Substitutions in a nanobody against an Actinophytocola DUF3558 protein

The target was a DUF3558 domain-containing protein from Actinophytocola: MTAAVLGVATLGALVACDSATEGQPKPTETGSQSSETSSEPTTSESEEPEYSLARLCELLSSDEAEELGGSAEGEKGNSLRDGHAICTWENETSLMVGFQEGVTTANVDTGPSITNTPTEIDGLPAVQSLNTDTVVSCDVLVDLPSGRLVHATAGVLSAGEGKYDPCEVANQMANLIIPRVKDQ

The starting nanobody, numbered sequentially along its chain, was: QVQLVETGGGLVQPGGSLRLSCTASGFTFSDFHMNWVRQAPGKGLEWLSLISADGSKTSYADSVKGRFTISRDNAKNTLYLQMNSLQPDDTAVYFCARGVDPFTVNREQYFDHWGQGTQVTVSS

Backbone model:
Amino acid sequence: MTAAVLGVATLGALVACDSATEGQPKPTETGSQSSETSSEPTTSESEEPEYSLARLCELLSSDEAEELGGSAEGEKGNSLRDGHAICTWENETSLMVGFQEGVTTANVDTGPSITNTPTEIDGLPAVQSLNTDTVVSCDVLVDLPSGRLVHATAGVLSAGEGKYDPCEVANQMANLIIPRVKDQ
Amino acid sequence: QVQLVETGGGLVQPGGSLRLSCTASGFTFSDFHMNWVRQAPGKGLEWLSLISADGSKTSYADSVKGRFTISRDNAKNTLYLQMNSLQPDDTAVYFCARGVDPFTVNREQYFDHWGQGTQVTVSS
Repeated sequence: MTAAVLGVATLGALVACDSATEGQPKPTETGSQSSETSSEPTTSESEEPEYSLARLCELLSSDEAEELGGSAEGEKGNSLRDGHAICTWENETSLMVGFQEGVTTANVDTGPSITNTPTEIDGLPAVQSLNTDTVVSCDVLVDLPSGRLVHATAGVLSAGEGKYDPCEVANQMANLIIPRVKDQ
Repeated sequence: QVQLVETGGGLVQPGGSLRLSCTASGFTFSDFHMNWVRQAPGKGLEWLSLISADGSKTSYADSVKGRFTISRDNAKNTLYLQMNSLQPDDTAVYFCARGVDPFTVNREQYFDHWGQGTQVTVSS
């Protein structure tokens, strides 16, 4: 029963071992690797196209958006009228992409502050629409073969004043985006 | 981070008035058009009014023209809606929405951010 004392003493000594226990409470293993991984390499992932009009914020990479004066990450938005989706990248410029159905470049707005210039993006009919009203912006509107209208918009924000031409930015944006989605 | 916070809603009797405010942060307020929209119970969003970035131009839906007045104070990053002659049909949640330039097709209005809304109830 003095041997029971031995248990007590060992208990006290074990405290030192416990002092080491805090070192590695991290979920080391690859719980992330739980993996599922080996079952992951199924082909189902490969069916989805790299680019899609259903994933508007992925149509520009972070580097591409930043080169055009936008933010690295896009942000989702919507039309006020019918709720159709858009994506925006905002920093020194405000970049926007979206698409509509049931309209074409023939429906582009006109007005005293609006200058419309017929053009072409990746061989597709397009219109460049410059608006010099209160906030200068430029839209490039492109008729896809599917009957969808893609719009790529650039506005120059106060932080980007004097650094960007909105129509040059919108055209560069359209030239990146349209080849990625023209079959959609 | 863009934030819009609406205040000034409440209960008012028919014929009464309210003034809504929307305080903006996380972006350069004066770079953007601003809008008021509302949603009545069980209904979709209804656009009410737009004011241009510099405040020089306004437009209104026919349902509120002559009763509502949109204004902005760019120095205070605040948007306002003065609502007069309120009727029970004006009962809704009111939101401010930051506009993206609308000059693509058919003067479509886009927004990428809106607030949580403020309740307006017109009832005796």

All structures and binding effects described here were inferred by computation rather than observed.

The first mutant combined F32M, A53P and Y110F, and predicted affinity fell sharply. Binder F32 had rested against target E90 and L157, while A53 only grazed target V135. Binder Y110 had lain among target S79, H84, I86, M96 and H151, hydrogen bonding to both histidines. Losing its hydroxyl may have mattered, but the mutant could not be placed reliably.

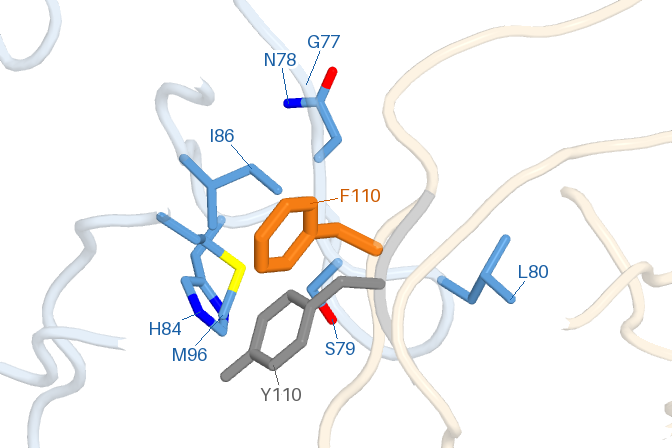
Y110F, overlaid on the earlier pose, with the old side chain gray, the new one orange and target residues including H84, I86 and M96 blue. Throughout, dashed lines are the polar contacts of just the one model drawn; some don't hold up in repeat predictions, and the text doesn't count them.

R98S, T104F and N106M together were predicted to be very harmful. Serine could not replace the salt bridge from binder R98 to target E90. Binder T104 had made a backbone hydrogen bond to target D139, and N106 had little contact. No dependable complex emerged to separate these effects.

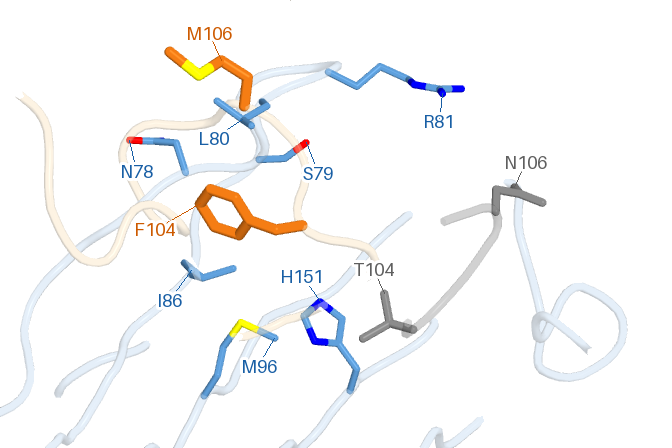
T104F and N106M on the earlier pose, with target S79, L80 and R81.

With H33Q and Q109P, predicted affinity dropped steeply. Binder H33 had touched target V135, and Q109 had lain against target L80, their backbones hydrogen bonded. Proline may have strained this part of CDR3, although the mutant's position was uncertain.

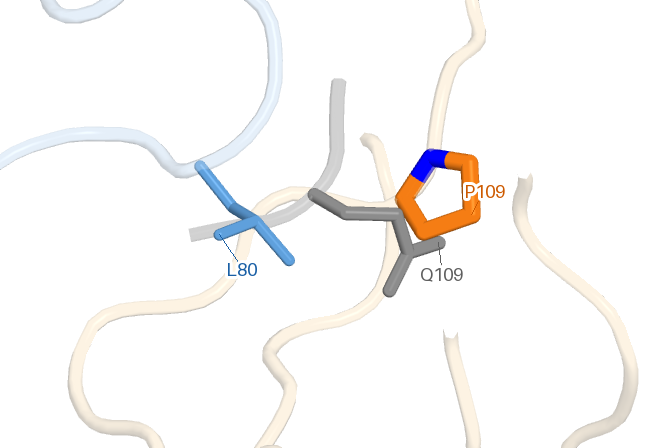
Q109P beside target L80.

N106G alone was predicted to be harmful. The asparagine had only brushed target R81, V103 and N107, so lost contacts explained little. Glycine may have made CDR3 too flexible, consistent with the lack of a well-defined complex.

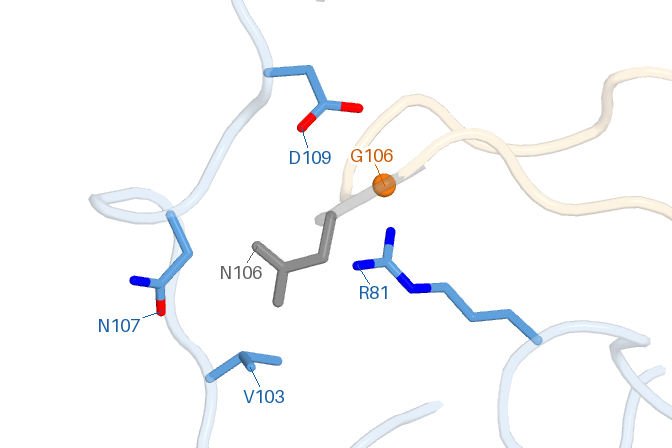
N106G with target R81, V103, N107 and D109.

D101P with N106P raised predicted affinity, and this mutant replaced the starting design as the running best. Binder position 101 exchanged a hydrogen bond to target S137 for packing against target S94, while P106 settled against target V103. Proline restricts the backbone and may have steadied the loop, but neither substitution was tested alone.

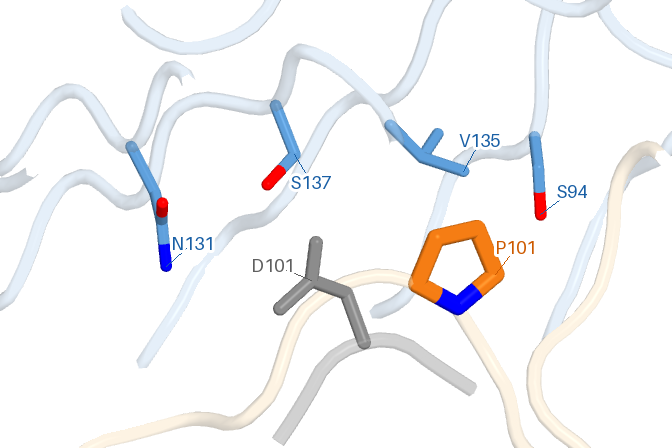
D101P with target S94, N131, V135 and S137.

Adding Q109P to that design lowered predicted affinity. The proline kept both the packing and the backbone hydrogen bond with target L80, but the nanobody shifted. Binder P106 left target V103, and binder E108 and Y110 lost hydrogen bonds to target R81 and H151, respectively. The cost thus appeared to fall on neighboring residues.

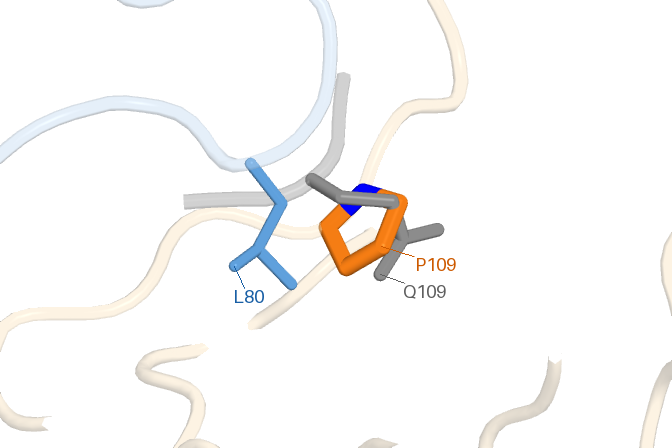
Q109P and target L80, with the earlier binder overlaid on the new pose.

D31V was predicted to be strongly harmful. In CDR1, binder D31 had contacted target L157 and S158, hydrogen bonding to both the side chain and backbone of the serine. Valine's side chain can make neither bond, which probably explained why no convincing complex formed.

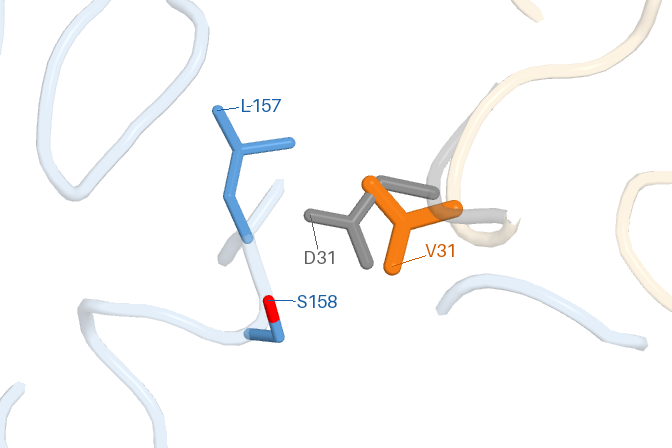
D31V on the earlier pose, with target L157 and S158.

Pairing Q109P with D112L also reduced predicted affinity. Leucine removed a negative charge near target E90 and packed against target E75, G77 and T88. However, the nanobody moved, P109 had no stable contact, and binder D31 lost its hydrogen bonds to target S158. Those losses may have outweighed the new packing.

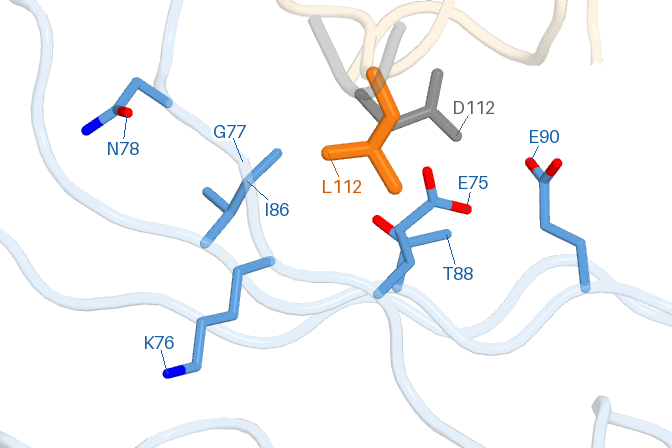
D112L with target E75, G77, T88 and E90.

The charge reversal D112R was predicted to be harmful. Arginine replaced the likely repulsion from target E90 with a salt bridge to target E75. Yet as the binder shifted, its D31, F32 and P106 lost packing against target S158, E90 and V103, respectively. A better local charge match apparently came at the expense of the wider fit.

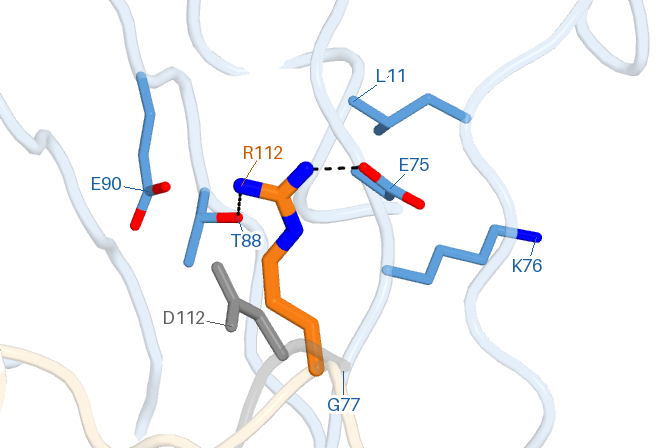
D112R with target E75, T88 and E90.

D31L, R107N and Q109I produced a large fall in predicted affinity. They removed the binder side chains that had hydrogen bonded to target S158, formed a salt bridge with target D109 and leaned on target L80. The binding geometry was unresolved, though the D31V result suggested that losing the aspartate contributed.

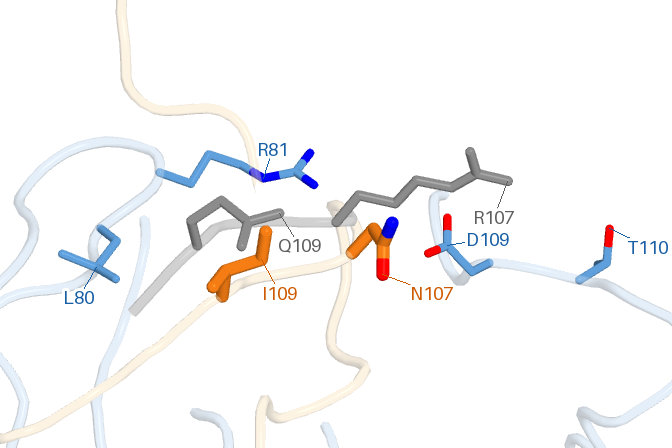
Q109I and R107N with target L80, R81 and D109.

Y110N with F111N was predicted to do considerable harm. Binder Y110 had packed against target S79, I86 and H151, while F111 covered target L80 and paired its backbone with target N78. Small, polar asparagines probably could not fill the space left by the rings, and no reliable arrangement was found.

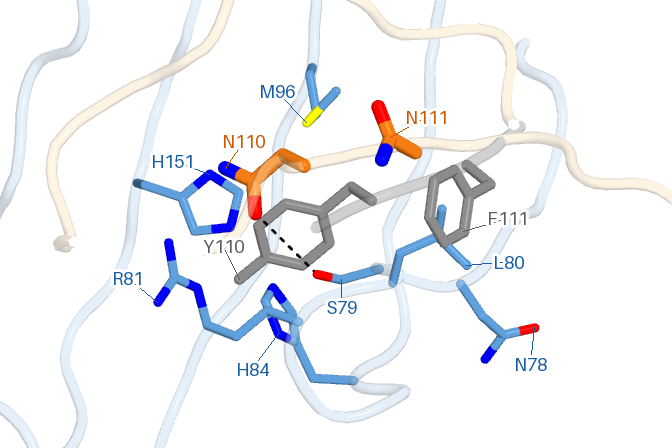
Y110N and F111N with target N78, S79, L80 and H151.

Predicted affinity fell markedly with P101Q and E108P. Binder P101 had touched target S94, and E108 had lain along target R81, hydrogen bonding to its backbone. Freeing one part of CDR3 while constraining another may have distorted it, but there was no trustworthy structure to show this.

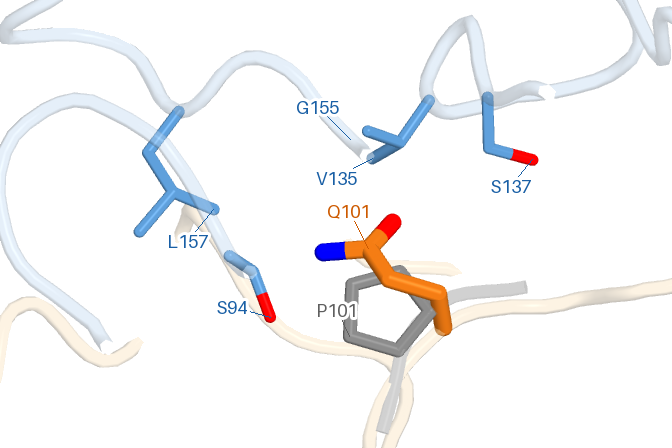
P101Q with target S94, S137 and G155.

R107G was predicted to be helpful and joined the two prolines in the running best. It gave up the salt bridge to target D109, leaving a glycine that scarcely reached target R81. The nanobody repositioned, losing some packing but bringing binder F103 against target V135 and binder T104 against target I114 and N131. Less bulk or more backbone freedom may have let the loop seat better.

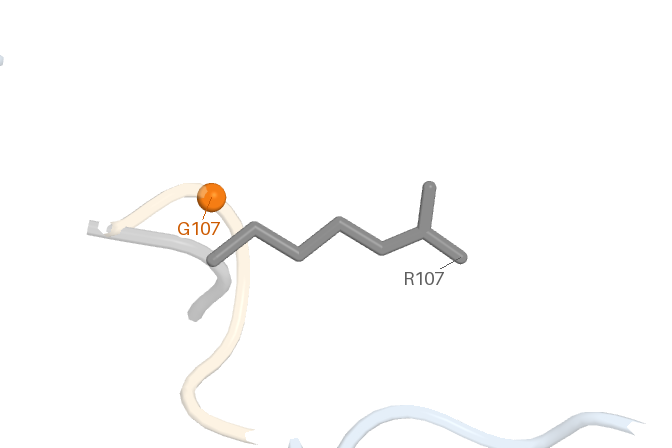
R107G, with the earlier binder overlaid on the new pose and no target residue near enough to draw.

H33Q, V100L and F111I increased predicted affinity, and all three were carried forward. Binder Q33 no longer held target V135, but L100 reached target I86 and M96 as well as T88. Binder I111 preserved the backbone bond to target N78 and the packing against target L80, which framework residues W47 and W114 of the binder now also touched. Greater hydrophobic coverage was a plausible cause, though no single substitution could be credited.

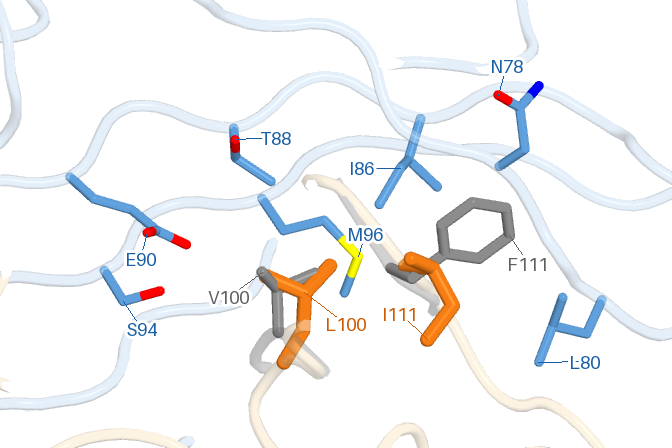
F111I and V100L with target N78, L80, I86, T88 and M96.

The combination of A53L, S59R and Q109P was predicted to be severely harmful. Binder L53 gained packing against target V135, whereas R59, like the serine before it, found no lasting partner. Binder P109 lost both packing and backbone pairing with target L80, and in the shifted complex binder E108 lost hydrogen bonds to target S79 and Q100. This again suggested disruption around the proline.

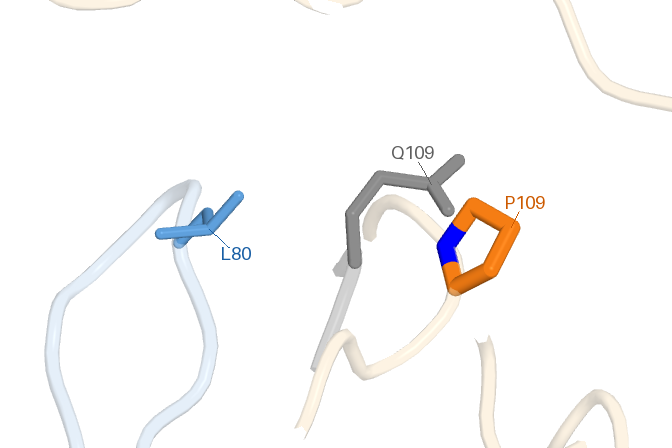
Q109P next to target L80.

With F32Y and the reversion L100V, predicted affinity rose substantially, giving a new running best. Binder Y32 hydrogen bonded to target E90, where phenylalanine had only packed, while V100 retained just target T88. As the nanobody shifted, its P101 and P102 met target G155 and T153, and its F103 backbone bonded to target N131, although binder R98 lost its salt bridge to target E90. The hydroxyl probably suited the carboxylate, and valine may have let the loop settle, but their effects were not separated.

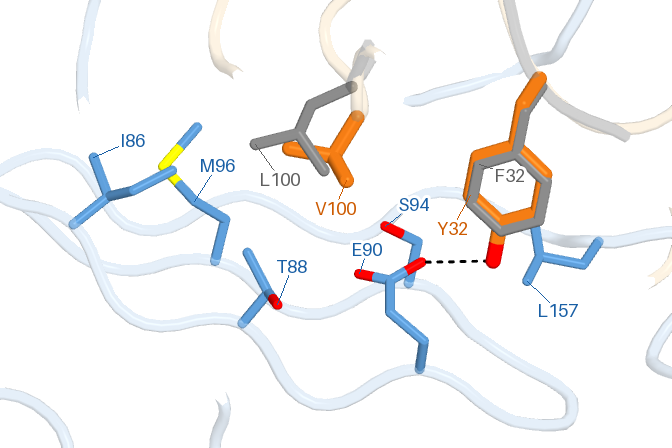
L100V and F32Y with target I86, T88, E90 and M96.

This mutant was the best overall, with a confidently modelled interface and far higher predicted affinity than the starting design. It carried F32Y, H33Q, D101P, N106P, R107G and F111I.

Its sequence was: QVQLVETGGGLVQPGGSLRLSCTASGFTFSDYQMNWVRQAPGKGLEWLSLISADGSKTSYADSVKGRFTISRDNAKNTLYLQMNSLQPDDTAVYFCARGVPPFTVPGEQYIDHWGQGTQVTVSS

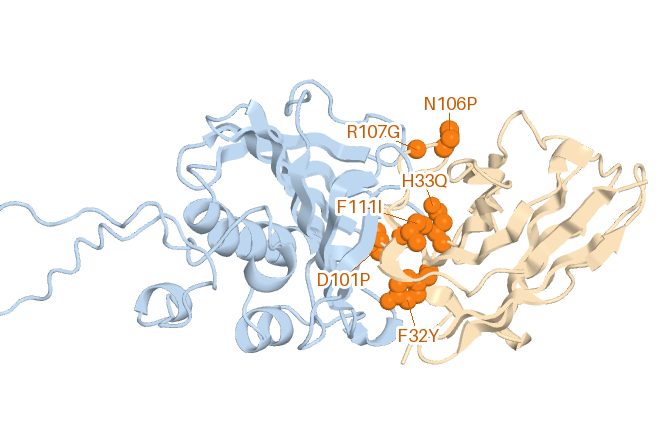
The final complex, with the target pale blue, the binder pale orange and side chains that differ from the start as orange spheres.

Overall, the predictions favored polar anchors in CDR1, with aspartate at binder position 31 for target S158 and, alongside valine at 100, tyrosine at 32 for target E90. In CDR3, they favored backbone pairing from binder positions 109 and 111 to target L80 and N78, with a hydrophobic side chain at 111 joining binder W47 and W114 around target L80. The best design kept binder Y110 against target H84, I86, M96 and H151, and salt bridges from binder K57 and E108 to target D133 and R81. Loop shape appeared to matter too, with the proline pair at binder 101 and 106 and glycine at 107 preferred.

The predictions disfavored hydrophobic replacements for binder D31, glycine at 106, arginine at 112, paired asparagines at 110 and 111, and proline at 109 in every setting tried. Against this target, the fit of the whole interface seemed to count for more than gaining or keeping an individual salt bridge.